User: The target is a gliding motility-associated C-terminal domain-containing protein from Sporocytophaga sp., possibly a single domain of it: ILTNLEGGLVFKPSNPAPNNVFKITVPNLSNTKLEVLNASGVTVYPESTFLQWDGKDTNGEACANGTYRFNIKVNGTVIYQGQLILKRM

The starting binder is a nanobody: EVQLQASGGGLVQAGGSLRLSCAASGSLSFGMVFAWYRQSPGKERELVAKSIFNYKEYADSVKGRFTISNDAAKNTVDLQMNSLKPEDTAVYYCNAQRFVPTPNQLKGSEVWGQGTQVTVSS

How does it sit on the target?

Model: The predictions give it no reliable placement. All structures and binding effects here are computed, not measured. Residues are numbered sequentially along each chain, without an antibody numbering scheme. Each mutant is built from and compared with the reference, the best design so far.

User: What do Y55N, F99L and L106F do?

Model: This mutant ranks lower. It trades aromatic side chains for smaller ones in CDR2 and CDR3 and adds a ring elsewhere in CDR3. Neither design docks convincingly, so contacts cannot explain the drop.

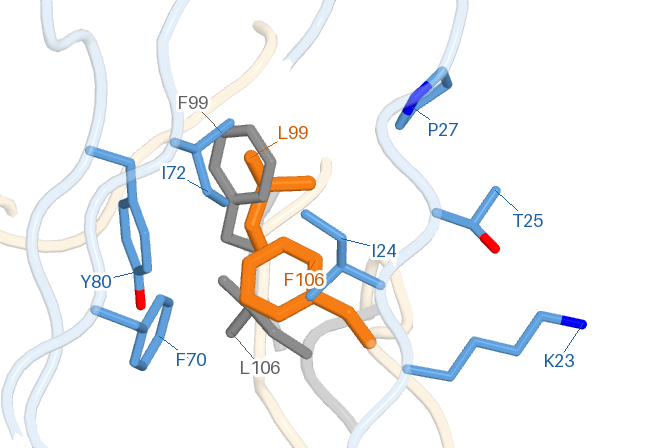
L106F and F99L near target Ile24, Phe70 and Tyr80, with old side chains gray, new ones orange and target residues blue. Throughout, dashed lines are the polar contacts of just the one model drawn; the text goes by what most predictions agree on, which may be fewer bonds.

User: What about Q97F, L106Y and G108K?

Model: They are predicted to destabilize the complex. CDR3 gains two rings and a positive charge, but its placement stays uncertain and the cause is unclear.

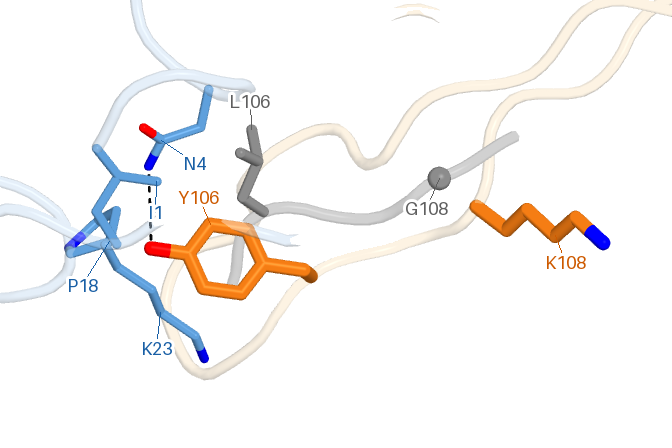
L106Y and G108K in an overlay, with target Ile1, Asn4, Pro18 and Lys23.

User: And F30W, P103G and Q105E?

Model: The modelled interface improves, and this becomes the reference. The binder now has a defined position. In CDR3, Gly103 forms a backbone hydrogen bond with target Val10, while Glu105 lies against target Lys23 and hydrogen-bonds to Thr25. Trp30 in CDR1 only grazes target Leu2.

Glycine supplies the backbone NH that proline lacks, and glutamate complements lysine's charge. Either could help, but their effects are not separated.

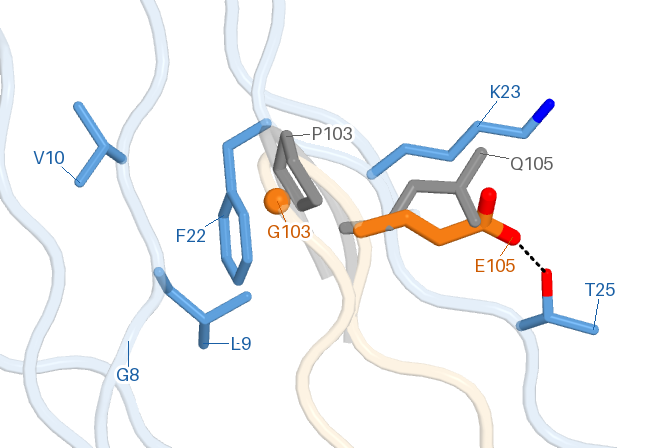
Q105E and P103G with target Val10, Lys23 and Thr25.

User: How do G31L, P101T and G103M fare?

Model: The mutant ranks lower and loses its defined position. In the reference, binder Gly31 brushes target Leu2, Pro101 rests on target Glu6 and Leu9, and Gly103 bonds to target Val10. Replacing a proline and two glycines may change the shapes the loops prefer.

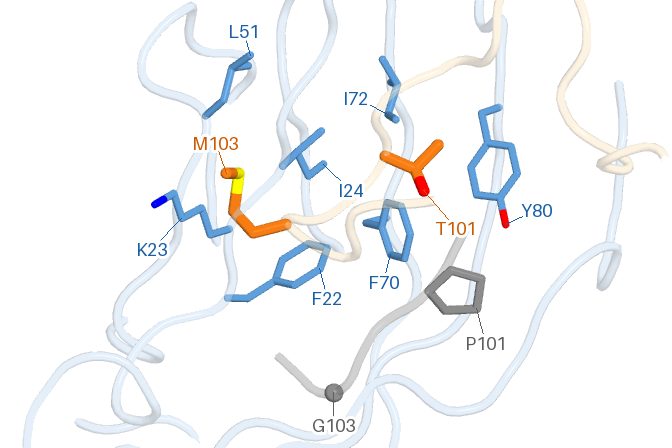
G103M and P101T in an overlay, with target Phe22, Lys23 and Ile24.

User: What happens with T102P, N104R and L106Y?

Model: The modelled interface deteriorates sharply, leaving no dependable pose. Binder Thr102 only skims target Leu9, but the other two are well connected. Asn104 packs against target Phe11 and hydrogen-bonds to the backbone of Pro18, Val21 and Lys23. Leu106 nestles against target Leu9, Phe70 and Tyr80, pairing its backbone with Lys23 and Thr25. Larger side chains may fit these sites poorly, and proline may also constrain the loop.

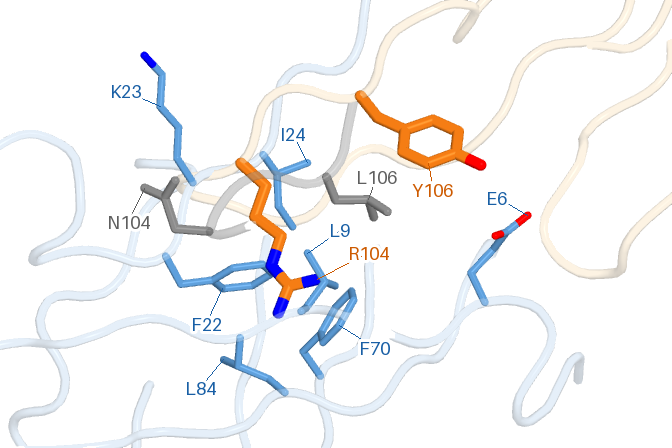
N104R and L106Y in an overlay, with target Leu9, Lys23 and Phe70.

User: What do L106G and S109R give?

Model: They are predicted to destabilize the complex greatly, and the docking becomes unreliable. Binder Ser109 has only marginal contact with target Pro27, so the likelier cause is Gly106, which has no side chain to cover the hydrophobic patch that leucine occupies.

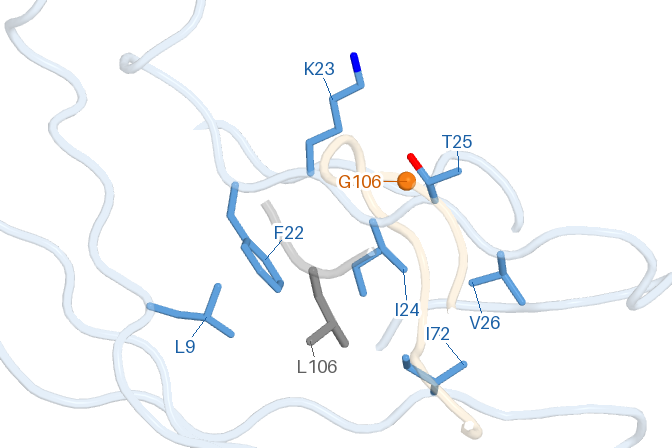
L106G in an overlay, with target Leu9, Lys23 and Thr25.

User: How about S29I, I52S and N104D?

Model: This mutant ranks far lower, with no trustworthy placement. Binder Ser29 has no steady contact to lose, but Ile52 in CDR2 gives up a nonpolar side chain that lies against target Ile79. Asp104 keeps asparagine's shape without its amide NH2, so its side chain cannot donate hydrogen bonds to target backbone carbonyls. Both losses may matter.

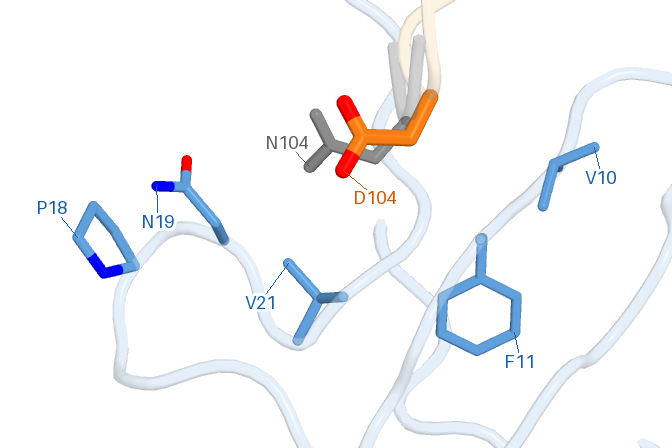
N104D with target Phe11, Pro18 and Val21.

User: And F99R with P101H?

Model: The modelled interface deteriorates severely, and no clear pose remains. In the reference, binder Phe99 sits among target Val26, Ile72, Ile79 and Tyr80. Arginine's charge probably suits that greasy surface badly, although Pro101 is replaced at the same time.

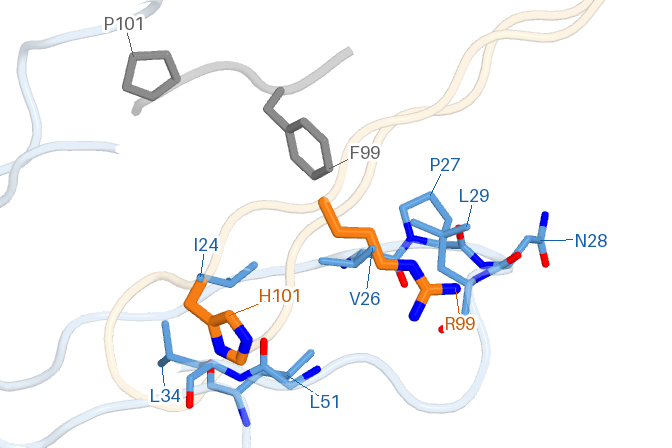
F99R and P101H in an overlay, with target Ile24, Val26 and Pro27.

User: What is the effect of W30F and S109E?

Model: The ranking is essentially unchanged, and the reference stays. Binder Trp30 and Ser109 only brush target Leu2 and Pro27, respectively, and their replacements make no steady contact. Since restoring Phe30 costs nothing evident here, the earlier gain probably owes more to P103G, Q105E or both.

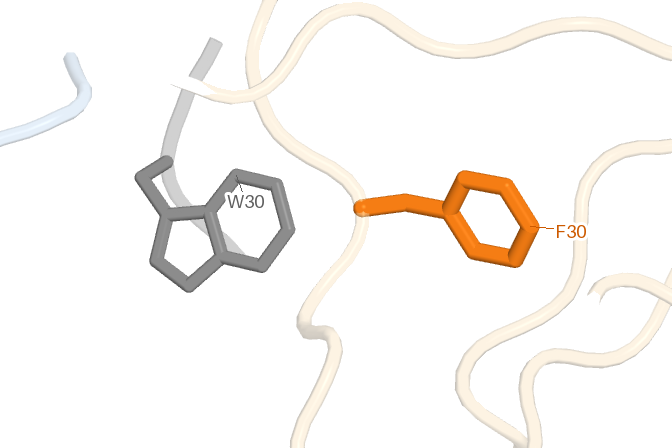
W30F in an overlay, with no target residue close enough to be drawn.

User: What about P101K and G103F?

Model: The mutant ranks lower. Binder Lys101 still touches target Leu9 and hydrogen-bonds to the backbone of Glu6 and Gly7. Phe103 leans on target Lys12 and Asn15, while binder Tyr55 reaches target Val74 and Asn75. However, the backbone bond to target Val10 disappears, as does the packing of binder Asn104 on target Phe11. The new contacts apparently do not make up for the loop's original fit.

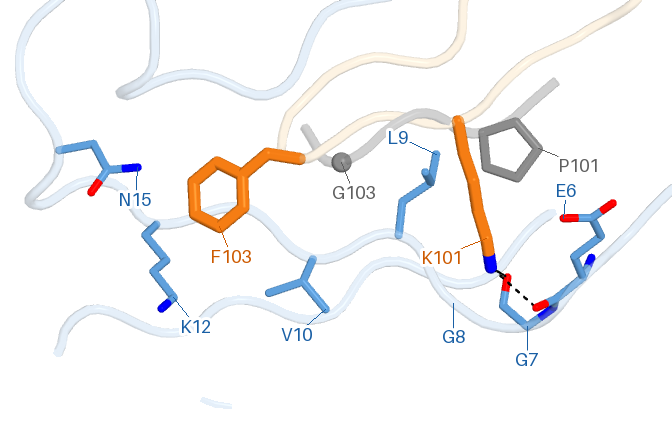
P101K and G103F with target Glu6, Val10, Lys12 and Asn15.

User: How do V33M, P101R and G103V compare?

Model: They are predicted to destabilize the complex, and its geometry becomes uncertain. Binder Val33 in CDR1 has just a light contact with target Ile79. The mutations again replace both Pro101 and Gly103, which may be what shapes CDR3 against target Leu9 and Val10.

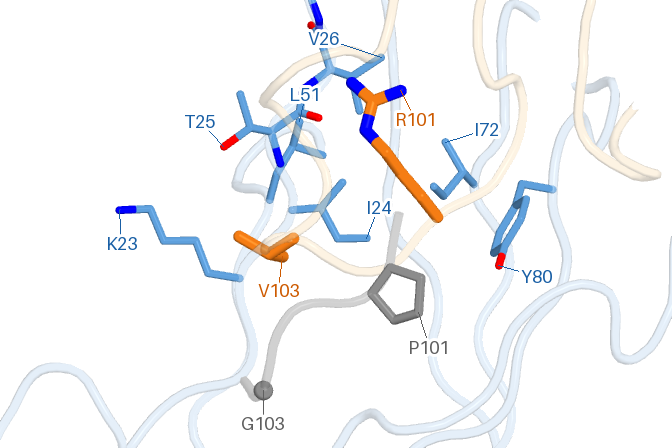
P101R and G103V in an overlay, with target Lys23, Ile24 and Thr25.

User: And V33Y with P101L?

Model: The modelled interface deteriorates, and the binder has no settled position. Leucine keeps binder position 101 nonpolar beside target Leu9 but lacks proline's backbone restraint. Tyrosine at binder position 33 might also crowd target Ile79, so the blame cannot be assigned.

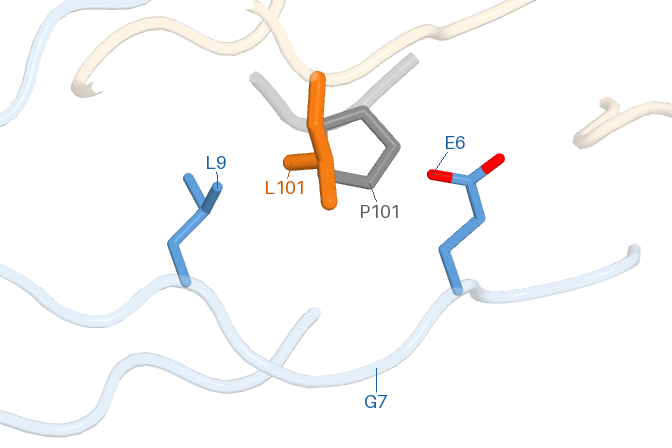
P101L with target Glu6, Gly7 and Leu9.

User: What do L28G and F53G do?

Model: The modelled interface improves greatly, making this the new reference. In CDR2, Phe53 lies against target Ile1, Leu2, Val78 and Ile79, whereas Gly53 only grazes Thr77 and Ile79. In CDR1, Leu28 has no steady contact, and Gly28 just reaches target Glu6.

The main gains are elsewhere in CDR1. Binder Ser29 hydrogen-bonds to target Tyr80, and Met32 both packs against target Ile79 and pairs with its backbone. Removing bulk or adding flexibility may let CDR1 settle onto that strand.

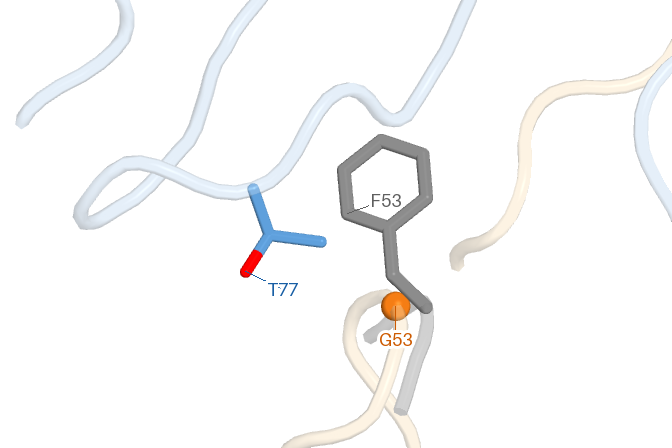
F53G in an overlay, with target Thr77.

User: What happens with M32R and Y55R?

Model: They are predicted to stabilize the complex, and both are carried forward. Binder Arg32 keeps methionine's packing and backbone bond with target Ile79, though it loses Ile1 and Leu2. Where binder Tyr55 has no steady contact, Arg55 hydrogen-bonds to the backbone of target Asn75, a role suited to its long reach and donor groups. Binder Gln97 also gains a hydrogen bond to target Asn28. These bonds may explain the gain, but neither arginine is tested alone.

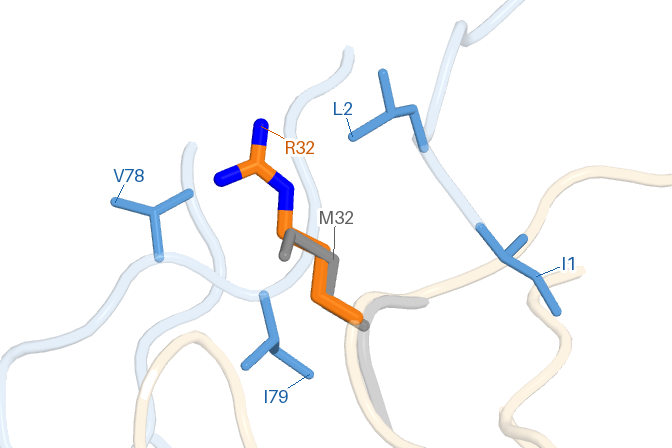
M32R with target Ile1, Leu2, Val78 and Ile79.

User: How about N104G and S109E?

Model: This mutant ranks lower. Binder Gly104 retains the backbone bond with target Lys23 but loses Phe11, Pro18 and Val21. The bonds from binder Gly103 to target Val10 and from binder Gln97 to target Asn28 also vanish, although binder Ser29 gains packing on target Tyr80. Binder position 109 merely shifts a faint contact from target Asn28 to Pro27. Since S109E appears tolerated in an earlier mutant, the missing asparagine side chain is the likelier cause.

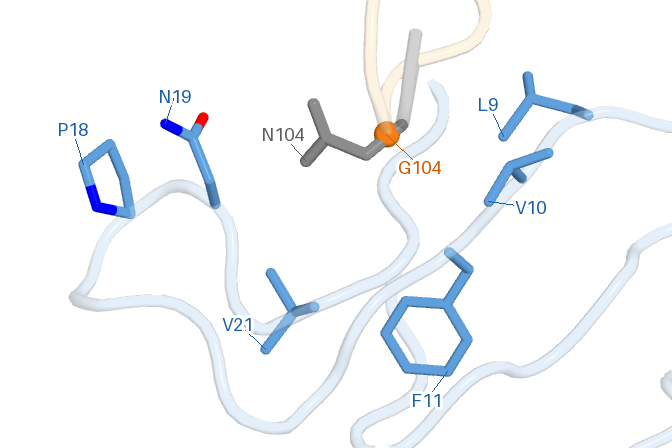
N104G with target Val10, Phe11, Pro18 and Val21.

User: And G31L with L106Y?

Model: The modelled interface deteriorates. Binder Tyr106 keeps leucine's backbone bonds and its contacts with target Leu9 and Phe70, but exchanges Tyr80 for Phe22 and Ile24. Binder Leu31 presses on target Tyr80, which glycine only skims, and binder Ser29 now packs there instead of hydrogen-bonding. Binder Gln97 leaves target Asn28 and Leu29 for the backbone of Pro27, and binder Phe99 picks up target Ile24. The added bulk seems to shift both loops into a poorer fit.

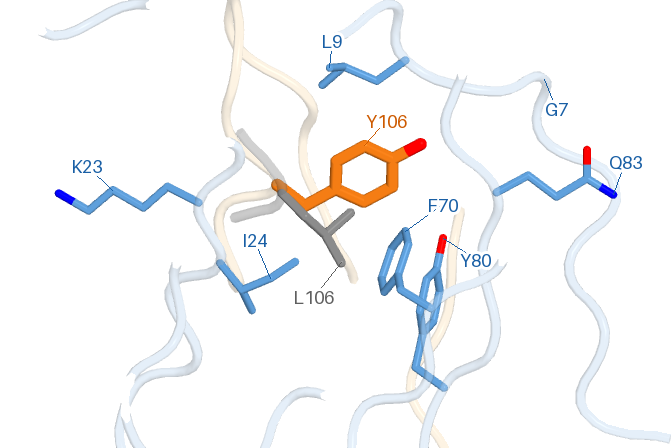
L106Y with target Leu9, Ile24, Phe70 and Tyr80.

User: Which design comes out best overall?

Model: The one carrying L28G, F30W, M32R, F53G, Y55R, P103G and Q105E ranks far higher than the start and has a confidently predicted interface: EVQLQASGGGLVQAGGSLRLSCAASGSGSWGRVFAWYRQSPGKERELVAKSIGNRKEYADSVKGRFTISNDAAKNTVDLQMNSLKPEDTAVYYCNAQRFVPTGNELKGSEVWGQGTQVTVSS

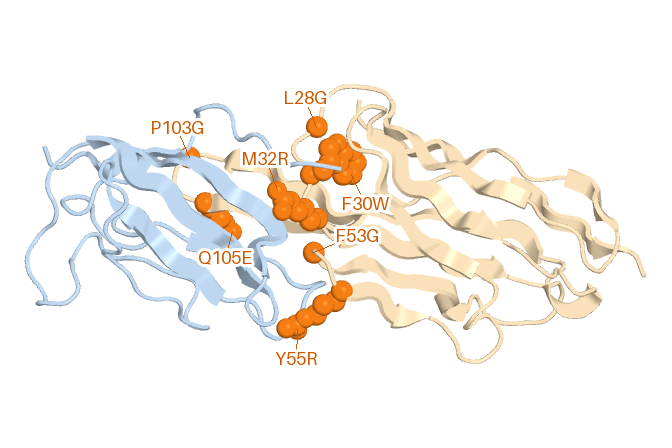
The whole final complex, with the target pale blue, the binder pale orange and side chains that differ from the start as orange spheres.

User: What does this target want from a binder?

Model: The predictions favor backbone pairing with its strands, supported by well-fitted hydrophobic side chains. In CDR3, binder Gly103 pairs with target Val10, and Asn104, Leu106 and Gly108 pair along target Lys23 and Thr25. In CDR1, binder Arg32 pairs with target Ile79.

For nonpolar contacts, they favor the binder's aromatic Phe99 against target Val26, Ile72, Ile79 and Tyr80, its medium-sized Leu106 against target Leu9, Phe70 and Tyr80, and its rigid Pro101 against target Leu5 and Leu9. For polar contacts, they favor a small amide at binder position 104, an acid at 105 beside target Lys23, and hydrogen-bonding side chains at 29, 55 and 97 facing target Tyr80, Asn75 and Asn28. Glycines at binder positions 28 and 53 appear to help CDR1 fit.

They disfavor replacing binder Pro101 or Asn104, adding bulk at 31 or 103, putting a charge at 99, and either enlarging or removing the side chain at 106. Because every mutant combines mutations, these preferences for single positions remain inferences.